Target, a Rap1a/Tai family immunity protein from Alphaproteobacteria (possibly a single domain of it): MKKLALMLALAGGPAAAQMITANELYDICAQTTDVEVAECYAYATGAHEAFSDAGRLGGLDKYCPPREASNAEIPRLFGQYLRQNQNTADWGASTVIYLALLDAYPCQ

Starting binder, a nanobody of 116 residues: QVQLQESGGGLVQPGGSLRLSCAASGDVSSILLVGWYRQSPGKQRELVATISDDGITYHVYSVKGRFTISRENAKNAWYLQMNSLKPEDTGVYYCHAFSKGLRESWGQGTQVTVSS

Backbone model:
């Protein structure tokens, strides 16, 4: 439960990545408490893993991160993207993470 | 906030070695990821290597095997050991820190010049 429900009791069911906006996730990620840092990481990492799997299976356009990249890169790229693309602030958080990863890690 | 200061750059012949240092001050316990970036004249700043607070390292393909990022636990310092230097490694090298709260900090850079 804690691993999938890292977003604040906002989600009452399985994988509720689409229930919070990019701006709401940003507010979580902007905190410095250990709990909120862990929530931010788990959400961003979980979204990345799901999109990476979907890309391998042909369901989404792919992005190509380095194999050994730190999981800290995902929330960093999310924050950077949202600061540069504030028109996406009310979009789903997982969607904005996906766009950030596409932007940062183009495939050849 | 985190402040970063690079040192160790210089002029070196091809095949030589340099060791860059990055010293952090301020809220150093908040640092989650440190990276070295470089910028060659007329080009965009590019990633060279990263190290996370739990010790996982990454090196871009062009430097893998020649460069090694590392951390000195007791000194709030990170290093980039650069061996087998090539003229294309010439550029300004920047230390970067990513911290809790989505904070990012950059050093002012140190020049590395590889010239015969």
């Amino acid at each position: 439960m804690k691993k999938l429900a890292l977003m604040l009791a906002l989600a009452g069911g399985p994988a509720a990545a689409q229930m919070i906006t990019a701006n709401e996730l940003y507010d979580i990620c902007a905190q410095t408490t250990d709990v909120e840092v862990a929530e931010c990481y788990a959400y961003a990492t979980g979204a990345h893993e799901a999109f990476s799997d979907a890309g391998r299976l042909g369901g989404l356009d792919k992005y190509c991160p380095p194999r050994e990249a730190s999981n800290a890169e995902i929330p960093r790229l999310f924050g950077q993207y949202l600061r540069q693309n504030q028109n996406t602030a009310d979009w789903g958080a997982s969607t904005v993470i996906y766009l950030a990863l596409l932007d940062a890690y183009p495939c050849q | 906030q985190v402040q970063l200061q690079e040192s160790g750059g210089g002029l070196v012949q091809p095949g030589g070695s340099l060791r860059l240092s990055c010293a952090a001050s301020g809220d150093v316990s908040s640092i989650l990821l440190v990276g070295w970036y470089r910028q060659s004249p007329g080009k965009q700043r590019e990633l060279v290597a990263t190290i996370s607070d739990d010790g996982i390292t990454y090196h871009v393909y062009s430097v893998k095997g020649r460069f090694t990022i590392s951390r000195e636990n007791a000194k709030n310092a990170w290093y980039l050991q650069m061996n087998s230097l090539k003229p294309e490694d010439t550029g300004v090298y920047y230390c970067h820190a990513f911290s809790k709260g989505l904070r990012e900090s950059w050093g002012q850079g140190t020049q590395v010049t590889v010239s015969s």

Residues are numbered sequentially along each chain, not by an antibody scheme. The site is largely helical: one side includes the target's Y26, C29, D34, V37 and Y41, and the other runs from a loop around E68 and S70 into a helix bearing A72, E73, P75, R76, Q80 and R83.

At the start, the binder's L32 and L33 in CDR1 rest on the target's Y41 and E73 respectively, and Y58 in CDR2 lies against the target's P66 and E68. CDR3 contributes F98, K100, L102 and E104. All structures and binding effects here are computed, not measured, and may be mistaken.

Each mutant is built on the working design, the best one so far, and compared with it. Mutations always refer to the binder.

## Mutant 1

What does L33A do in CDR1?

It ranks far worse. Leucine packs against the target's E73, whereas the alanine mutant has no reliable binding pose. A methyl group is probably too short to reach across this gap.

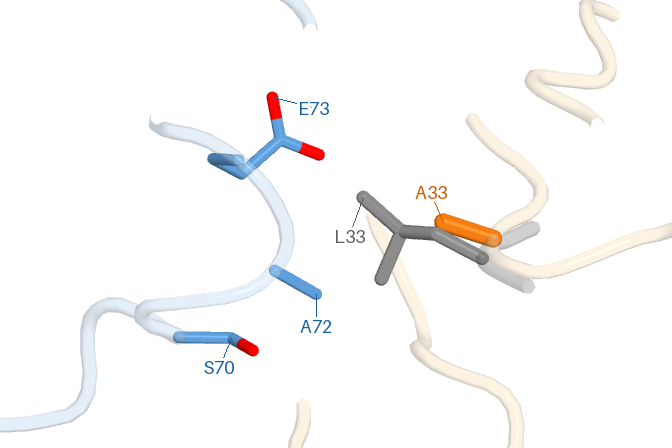
L33A near the target's S70, A72 and E73, with the old side chain gray, the new one orange and target residues blue. Here and below, any dashes link polar atoms that lie close in one sampled model; some don't hold up in repeat predictions, and the text doesn't count them.

## Mutant 2

How does the combination of L33Q, T50L and Y58R fare?

It comes out ahead in the prediction and becomes the working design. Q33 still packs on the target's E73, but its amide adds hydrogen bonds to S70 and E73 that leucine cannot make, and it also touches A72. In CDR2, L50 settles against E73, which threonine only grazed. R58 gives up the tyrosine's packing on the target's P66 and E68, merely brushing E68. A better fit around E73 is a plausible explanation, though no single mutation can be credited.

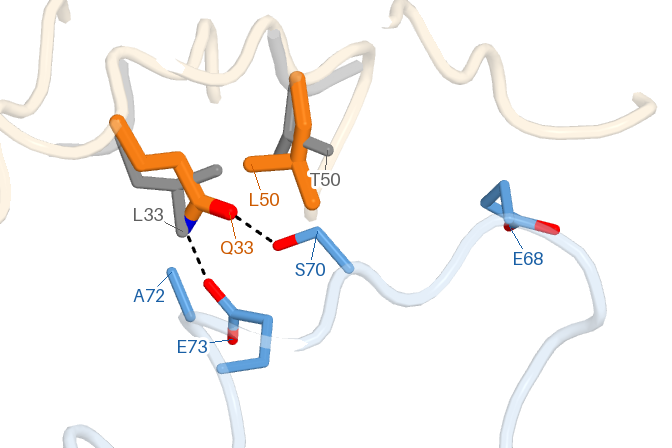
L33Q and T50L with the target's E68, S70, A72 and E73.

## Mutant 3

What happens with F98G in CDR3?

The mutation is expected to hurt badly. The phenylalanine ring lies on the target's A72, P75 and R76, and without it no convincing pose emerges. Glycine removes a broad nonpolar surface and makes the backbone more flexible, and either could matter.

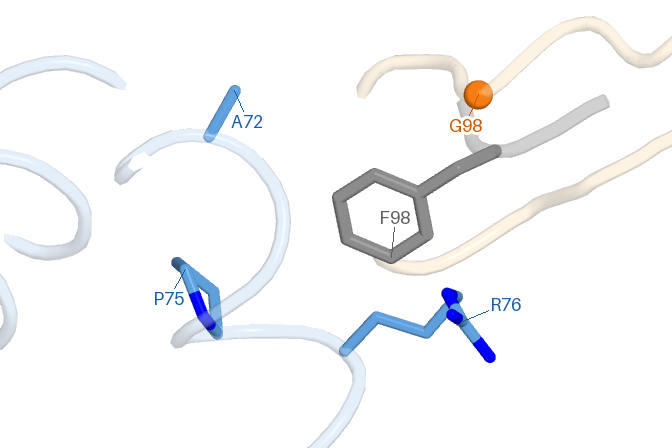
F98G beside the target's A72, P75 and R76.

## Mutant 4

What is the effect of pairing G101R with R103H in CDR3?

The pair underperforms severely in silico. G101 skims the target from C29 to T32, and R103 only grazes the target's T32, yet the mutant's placement becomes uncertain. Arginine may be too bulky where glycine passes so close, but R103H could contribute too.

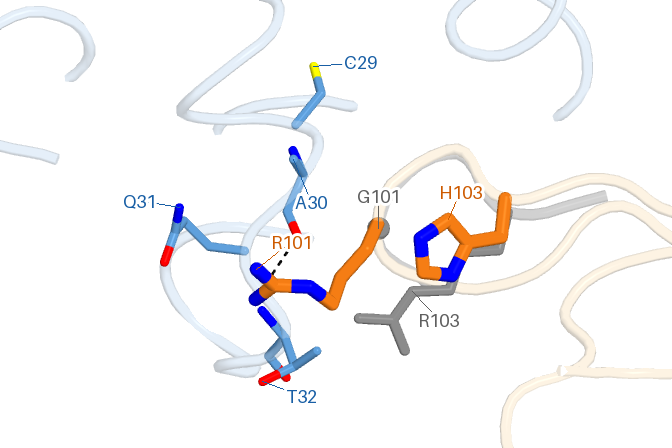
G101R and R103H alongside the target's C29, A30, Q31 and T32.

## Mutant 5

How do T57P in CDR2 and R103I in CDR3 perform together?

The modelled interaction gets stronger, and both mutations join the working design. Position 57 makes no lasting contact with the target before or after, and I103 loses the arginine's faint touch on the target's T32. The contacts do not explain the gain, though proline and branched isoleucine might restrain the binder's own backbone.

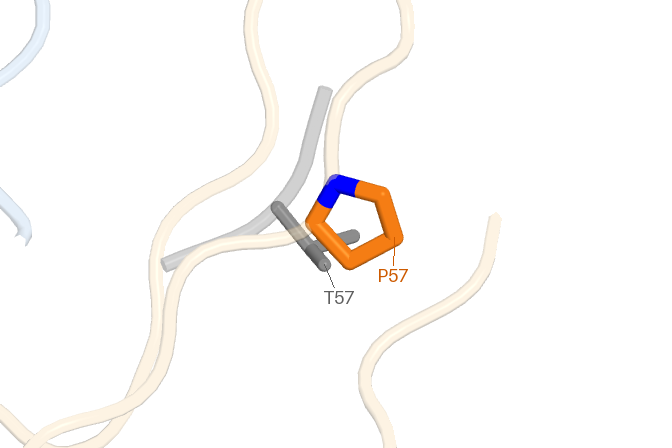
T57P, with no target residue near enough to draw.

## Mutant 6

Where does the CDR3 mutation E104T leave the design?

It falls far behind in the prediction. E104 forms salt bridges with the target's R76 and R83, packs on R76 and hydrogen-bonds to Q80. Threonine keeps only a glancing contact with R76. Short and neutral, it appears to lack both the reach and the charge that this arginine pair calls for.

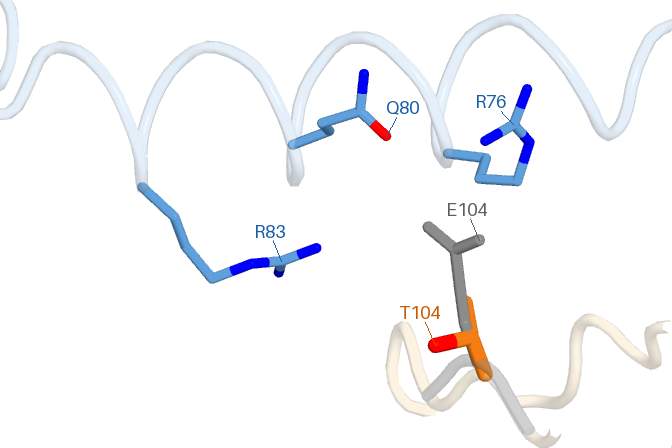
E104T with the target's R76, Q80 and R83.

## Mutant 7

What comes of G101A, L102F and E104D, all in CDR3?

This mutant ranks much worse. A101 skims the same target residues as glycine. F102 keeps the leucine's contacts with the target's Y26 and C29, but trades P75 for A30 and G79. D104 loses both salt bridges and the hydrogen bond to the target's Q80, hardly reaching R76.

Elsewhere, the binder's Q33 gains packing on the target's E73 and its R58 a hydrogen bond to the target's A69 backbone, without making up the loss. Aspartate retains the charge but is one carbon shorter, so lost reach is a likely cause, although the other two mutations may share the blame.

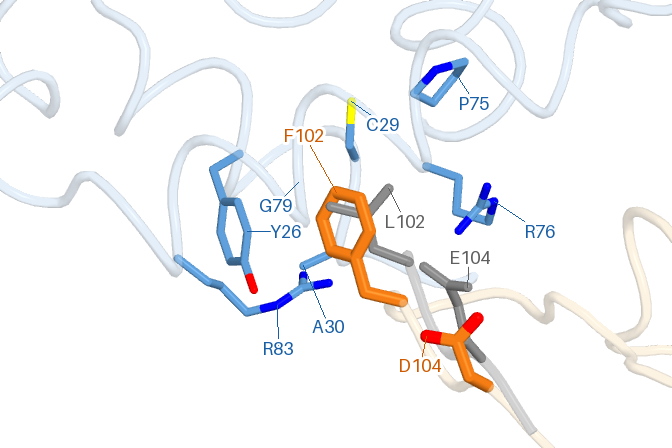
L102F and E104D among the target's Y26, C29, A30, P75, R76, G79 and R83.

## Mutant 8

How does the design respond to Q33R, F98L and K100H?

It underperforms by a wide margin in silico, with no dependable pose. Three contact points change at once: Q33's hydrogen bonds to the target's S70 and E73, F98's ring packing, and K100's salt bridge with the target's D34. Arginine is longer than glutamine, leucine is smaller than phenylalanine, and histidine is shorter than lysine and mostly uncharged. Any of these could be responsible.

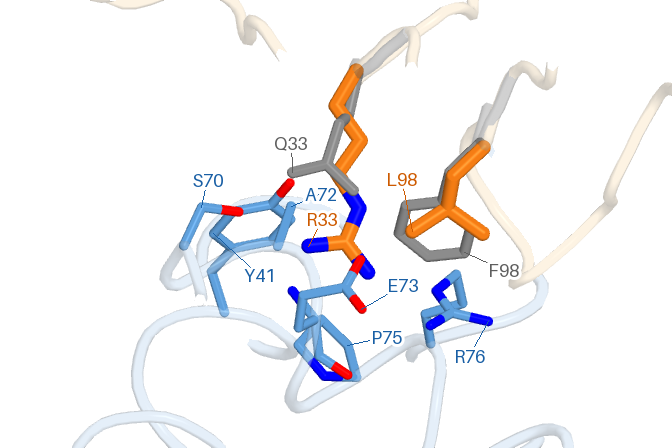
Q33R and F98L overlaid on the working design's pose, with the target's Y41, S70, A72, E73, P75 and R76.

## Mutant 9

What does L32M do in CDR1?

It ranks about the same and is not carried forward. Methionine keeps the leucine's packing on the target's Y41 and also reaches V37. This nonpolar patch seems to accept either side chain, and the extra contact brings no evident benefit.

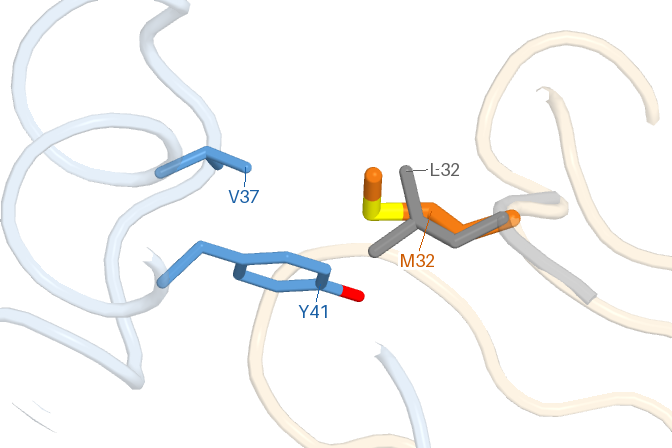
L32M next to the target's V37 and Y41.

## Mutant 10

What follows from L102N and E104Q in CDR3?

Together they are expected to hurt a great deal, and the binder cannot be placed with confidence. Asparagine puts a polar amide where leucine packed on the target's Y26, C29 and P75. Glutamine keeps the glutamate's length but cannot form salt bridges with the target's R76 and R83. Both losses are plausible causes, and this mutant cannot separate them.

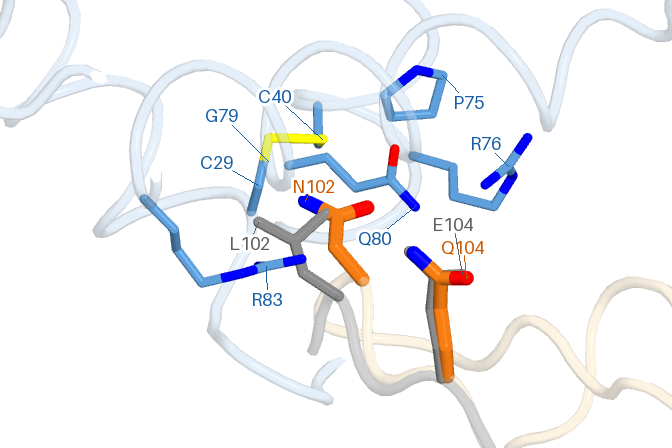
L102N and E104Q overlaid on the working design's pose, with the target's C29, C40, P75, R76, G79, Q80 and R83.

## Mutant 11

How does F98E fare alongside G101E?

The mutant comes out well behind in the prediction, lacking any trustworthy pose. One carboxylate replaces the ring on the target's A72, P75 and R76, and another goes where glycine skirts the target's C29 to T32. Losing the ring may be enough, as in F98G, though crowding at binder position 101 could add to it.

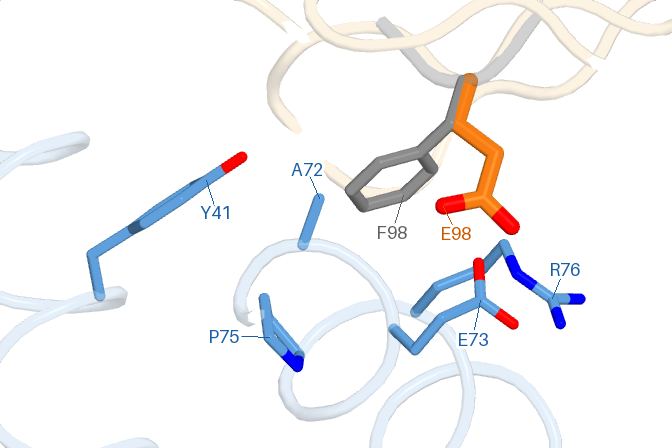
F98E overlaid on the working design's pose, with the target's Y41, A72, E73, P75 and R76.

## Mutant 12

What is the result of combining L50R and F98D?

The result ranks far worse, and no clear binding mode is found. L50 packed on the target's E73 and F98 on its A72, P75 and R76. On paper the new charges complement E73 and R76, but a nearby opposite charge need not repay the cost of stripping water from a charged group and giving up nonpolar packing.

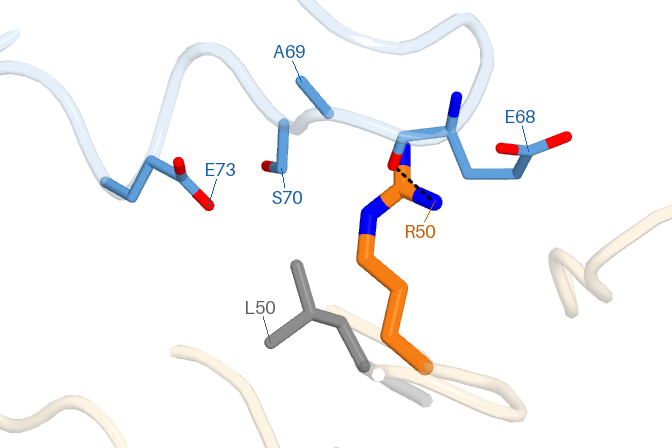
L50R near the target's E68, A69, S70 and E73.

## Mutant 13

What do F98T and G101P do to the design?

They underperform heavily in silico and leave the pose unresolved. Threonine is too small to cover the target's A72, P75 and R76 as the ring did. Proline restricts the backbone where glycine runs close to the target's C29 to T32. Either lost packing or a distorted CDR3 could account for the drop.

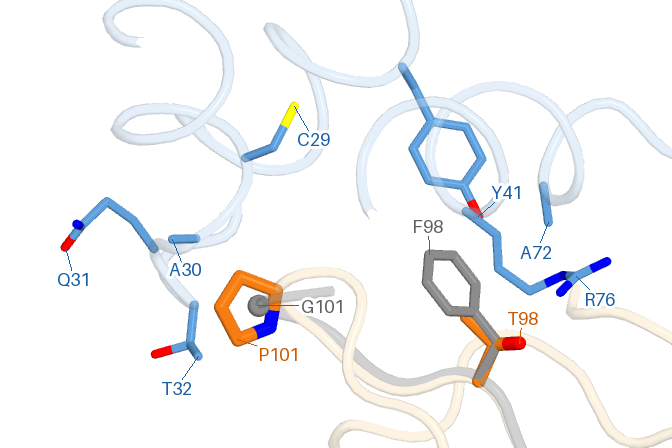
F98T and G101P overlaid on the working design's pose, with the target's C29, A30, Q31, T32, Y41, A72 and R76.

## Mutant 14

How does Q33Y perform together with F98E?

The modelled interaction gets much weaker. Y33 packs on the target's A72 and E73 and hydrogen-bonds to R76, but the glutamine's bonds to S70 and E73 are gone. E98 loses the ring's packing on the target's A72 and P75, stays against R76, and gains a salt bridge with it and a hydrogen bond to Y41.

The binder's L32 picks up the target's V37, while its E104 loses the salt bridge with the target's R83. The new polar contacts apparently do not compensate for those they displace.

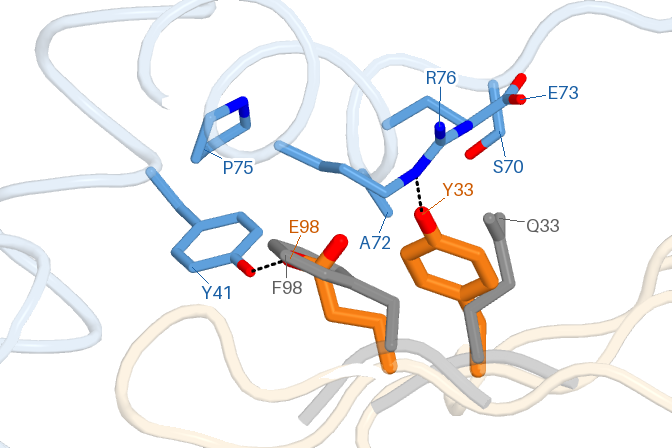
Q33Y and F98E with the target's Y41, S70, A72, E73, P75 and R76.

## Mutant 15

What happens when Q33D is paired with L50T?

The pair ranks much worse. D33 keeps the hydrogen bond to the target's S70 and the packing on A72, but loses the bond to E73 and sets a negative charge beside it. T50, the starting residue restored, loses the packing on E73 and only brushes the target's E68. Repulsion and lost packing around that one glutamate may both contribute.

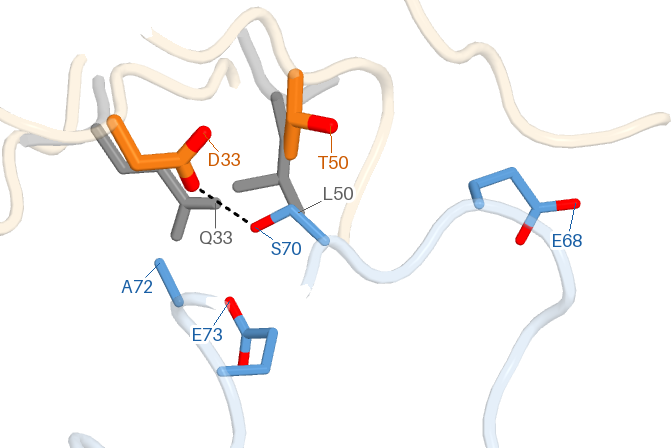
Q33D and L50T near the target's E68, S70, A72 and E73.

## Mutant 16

What is the effect of S30I in CDR1?

It outperforms the working design in silico and takes its place. Neither serine nor isoleucine holds a steady contact with the target, but a backbone-to-backbone hydrogen bond appears between the binder's G101 and the target's Q31. The benefit may be indirect, perhaps through the way CDR1 supports CDR3.

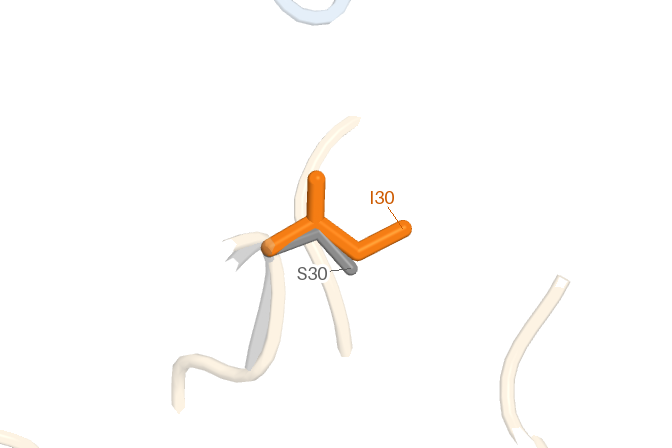
S30I, with no target residue within drawing range.

## Mutant 17

How does H59I in CDR2 compare?

It comes out roughly level in the prediction, so histidine stays. Both side chains only graze the target's E68, which suggests that little depends on this edge of the interface.

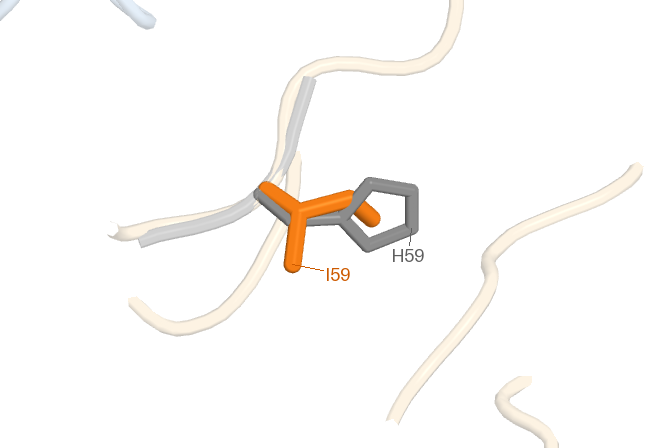
H59I, shown without target residues because none is close enough.

## Mutant 18

What does L102D do in CDR3?

It is expected to hurt substantially. Aspartate stays against the target's Y26, hydrogen-bonds to it and forms a salt bridge with R83, but loses the leucine's packing on C29 and P75. The pose shifts: the binder's H96 meets the target's R76, while the binder's L32, V60 and K100 lose their packing on the target's Y41, E68 and V37 respectively. Leucine in this nonpolar hollow seems to help seat the whole binder.

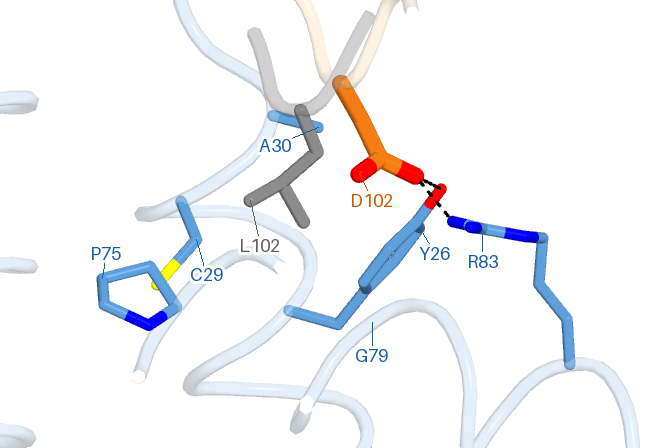
L102D among the target's Y26, C29, A30, P75, G79 and R83.

## Mutant 19

What comes of S52T in CDR2 with K100R and E104Y in CDR3?

The mutant lands far behind in the prediction, with no credible pose. S52 only grazed the target's S70. Arginine keeps K100's charge but has a bulkier tip, where lysine packed on the target's T32 and V37 and paired with D34. Tyrosine cannot reproduce E104's salt bridges with the target's R76 and R83. That loss is the leading suspect, given E104T, but it is not isolated here.

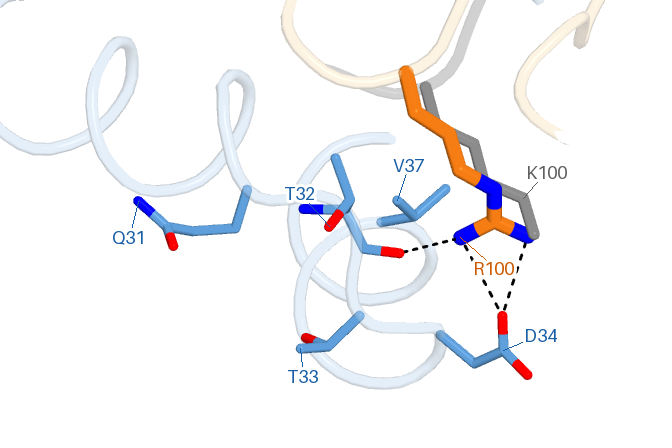
K100R beside the target's Q31, T32, T33, D34 and V37.

## The resulting design

The best design overall is mutant 16, which carries S30I, L33Q, T50L, T57P, Y58R and R103I. It ranks far better than the start, and its interface is predicted with confidence.

Final sequence: QVQLQESGGGLVQPGGSLRLSCAASGDVSIILQVGWYRQSPGKQRELVALISDDGIPRHVYSVKGRFTISRENAKNAWYLQMNSLKPEDTGVYYCHAFSKGLIESWGQGTQVTVSS

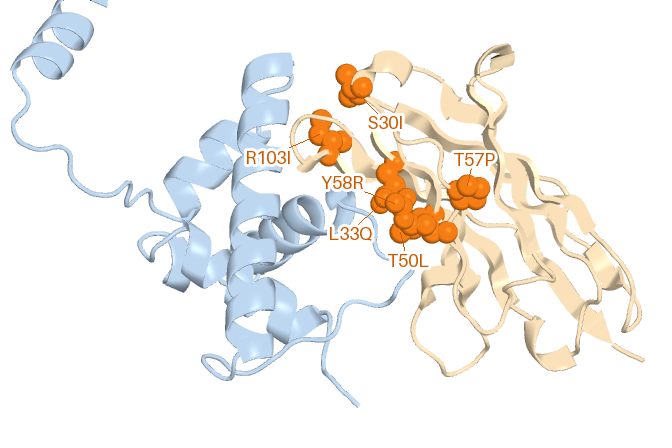
The whole final complex, with the target pale blue, the binder pale orange and side chains that differ from the start as orange spheres.

## What this target wants

The predictions favor a CDR3 that combines nonpolar packing with well-placed charges. F98 covers the target's A72, P75 and R76, L102 sits against its Y26, C29 and P75, and E104 offers a long acidic side chain to its R76, Q80 and R83. A single mutation at each of these positions is enough to cause a large predicted loss. Keeping K100 for the target's D34, and G101 where the backbone meets the target's Q31, also looks prudent, although both are changed only in combinations.

Around the target's S70 and E73, the favored arrangement is a neutral hydrogen-bonding glutamine at binder position 33 with leucine at 50. Binder position 32 takes leucine or methionine against the target's Y41. R58 and V60 rest on the target's E68 at the rim, where the binder's K64 lies near the target's like-charged R67, a possible repulsion that remains untested. Binder positions with no steady contact also deserve attention, as S30I and the pairing of T57P with R103I show.

The predictions disfavor stripping the side chain at binder position 33 or 98, placing an acid beside the target's E73, and shortening or neutralizing E104. They also argue against trading the nonpolar packing of F98 or L102 for a charge, even when it makes a new salt bridge.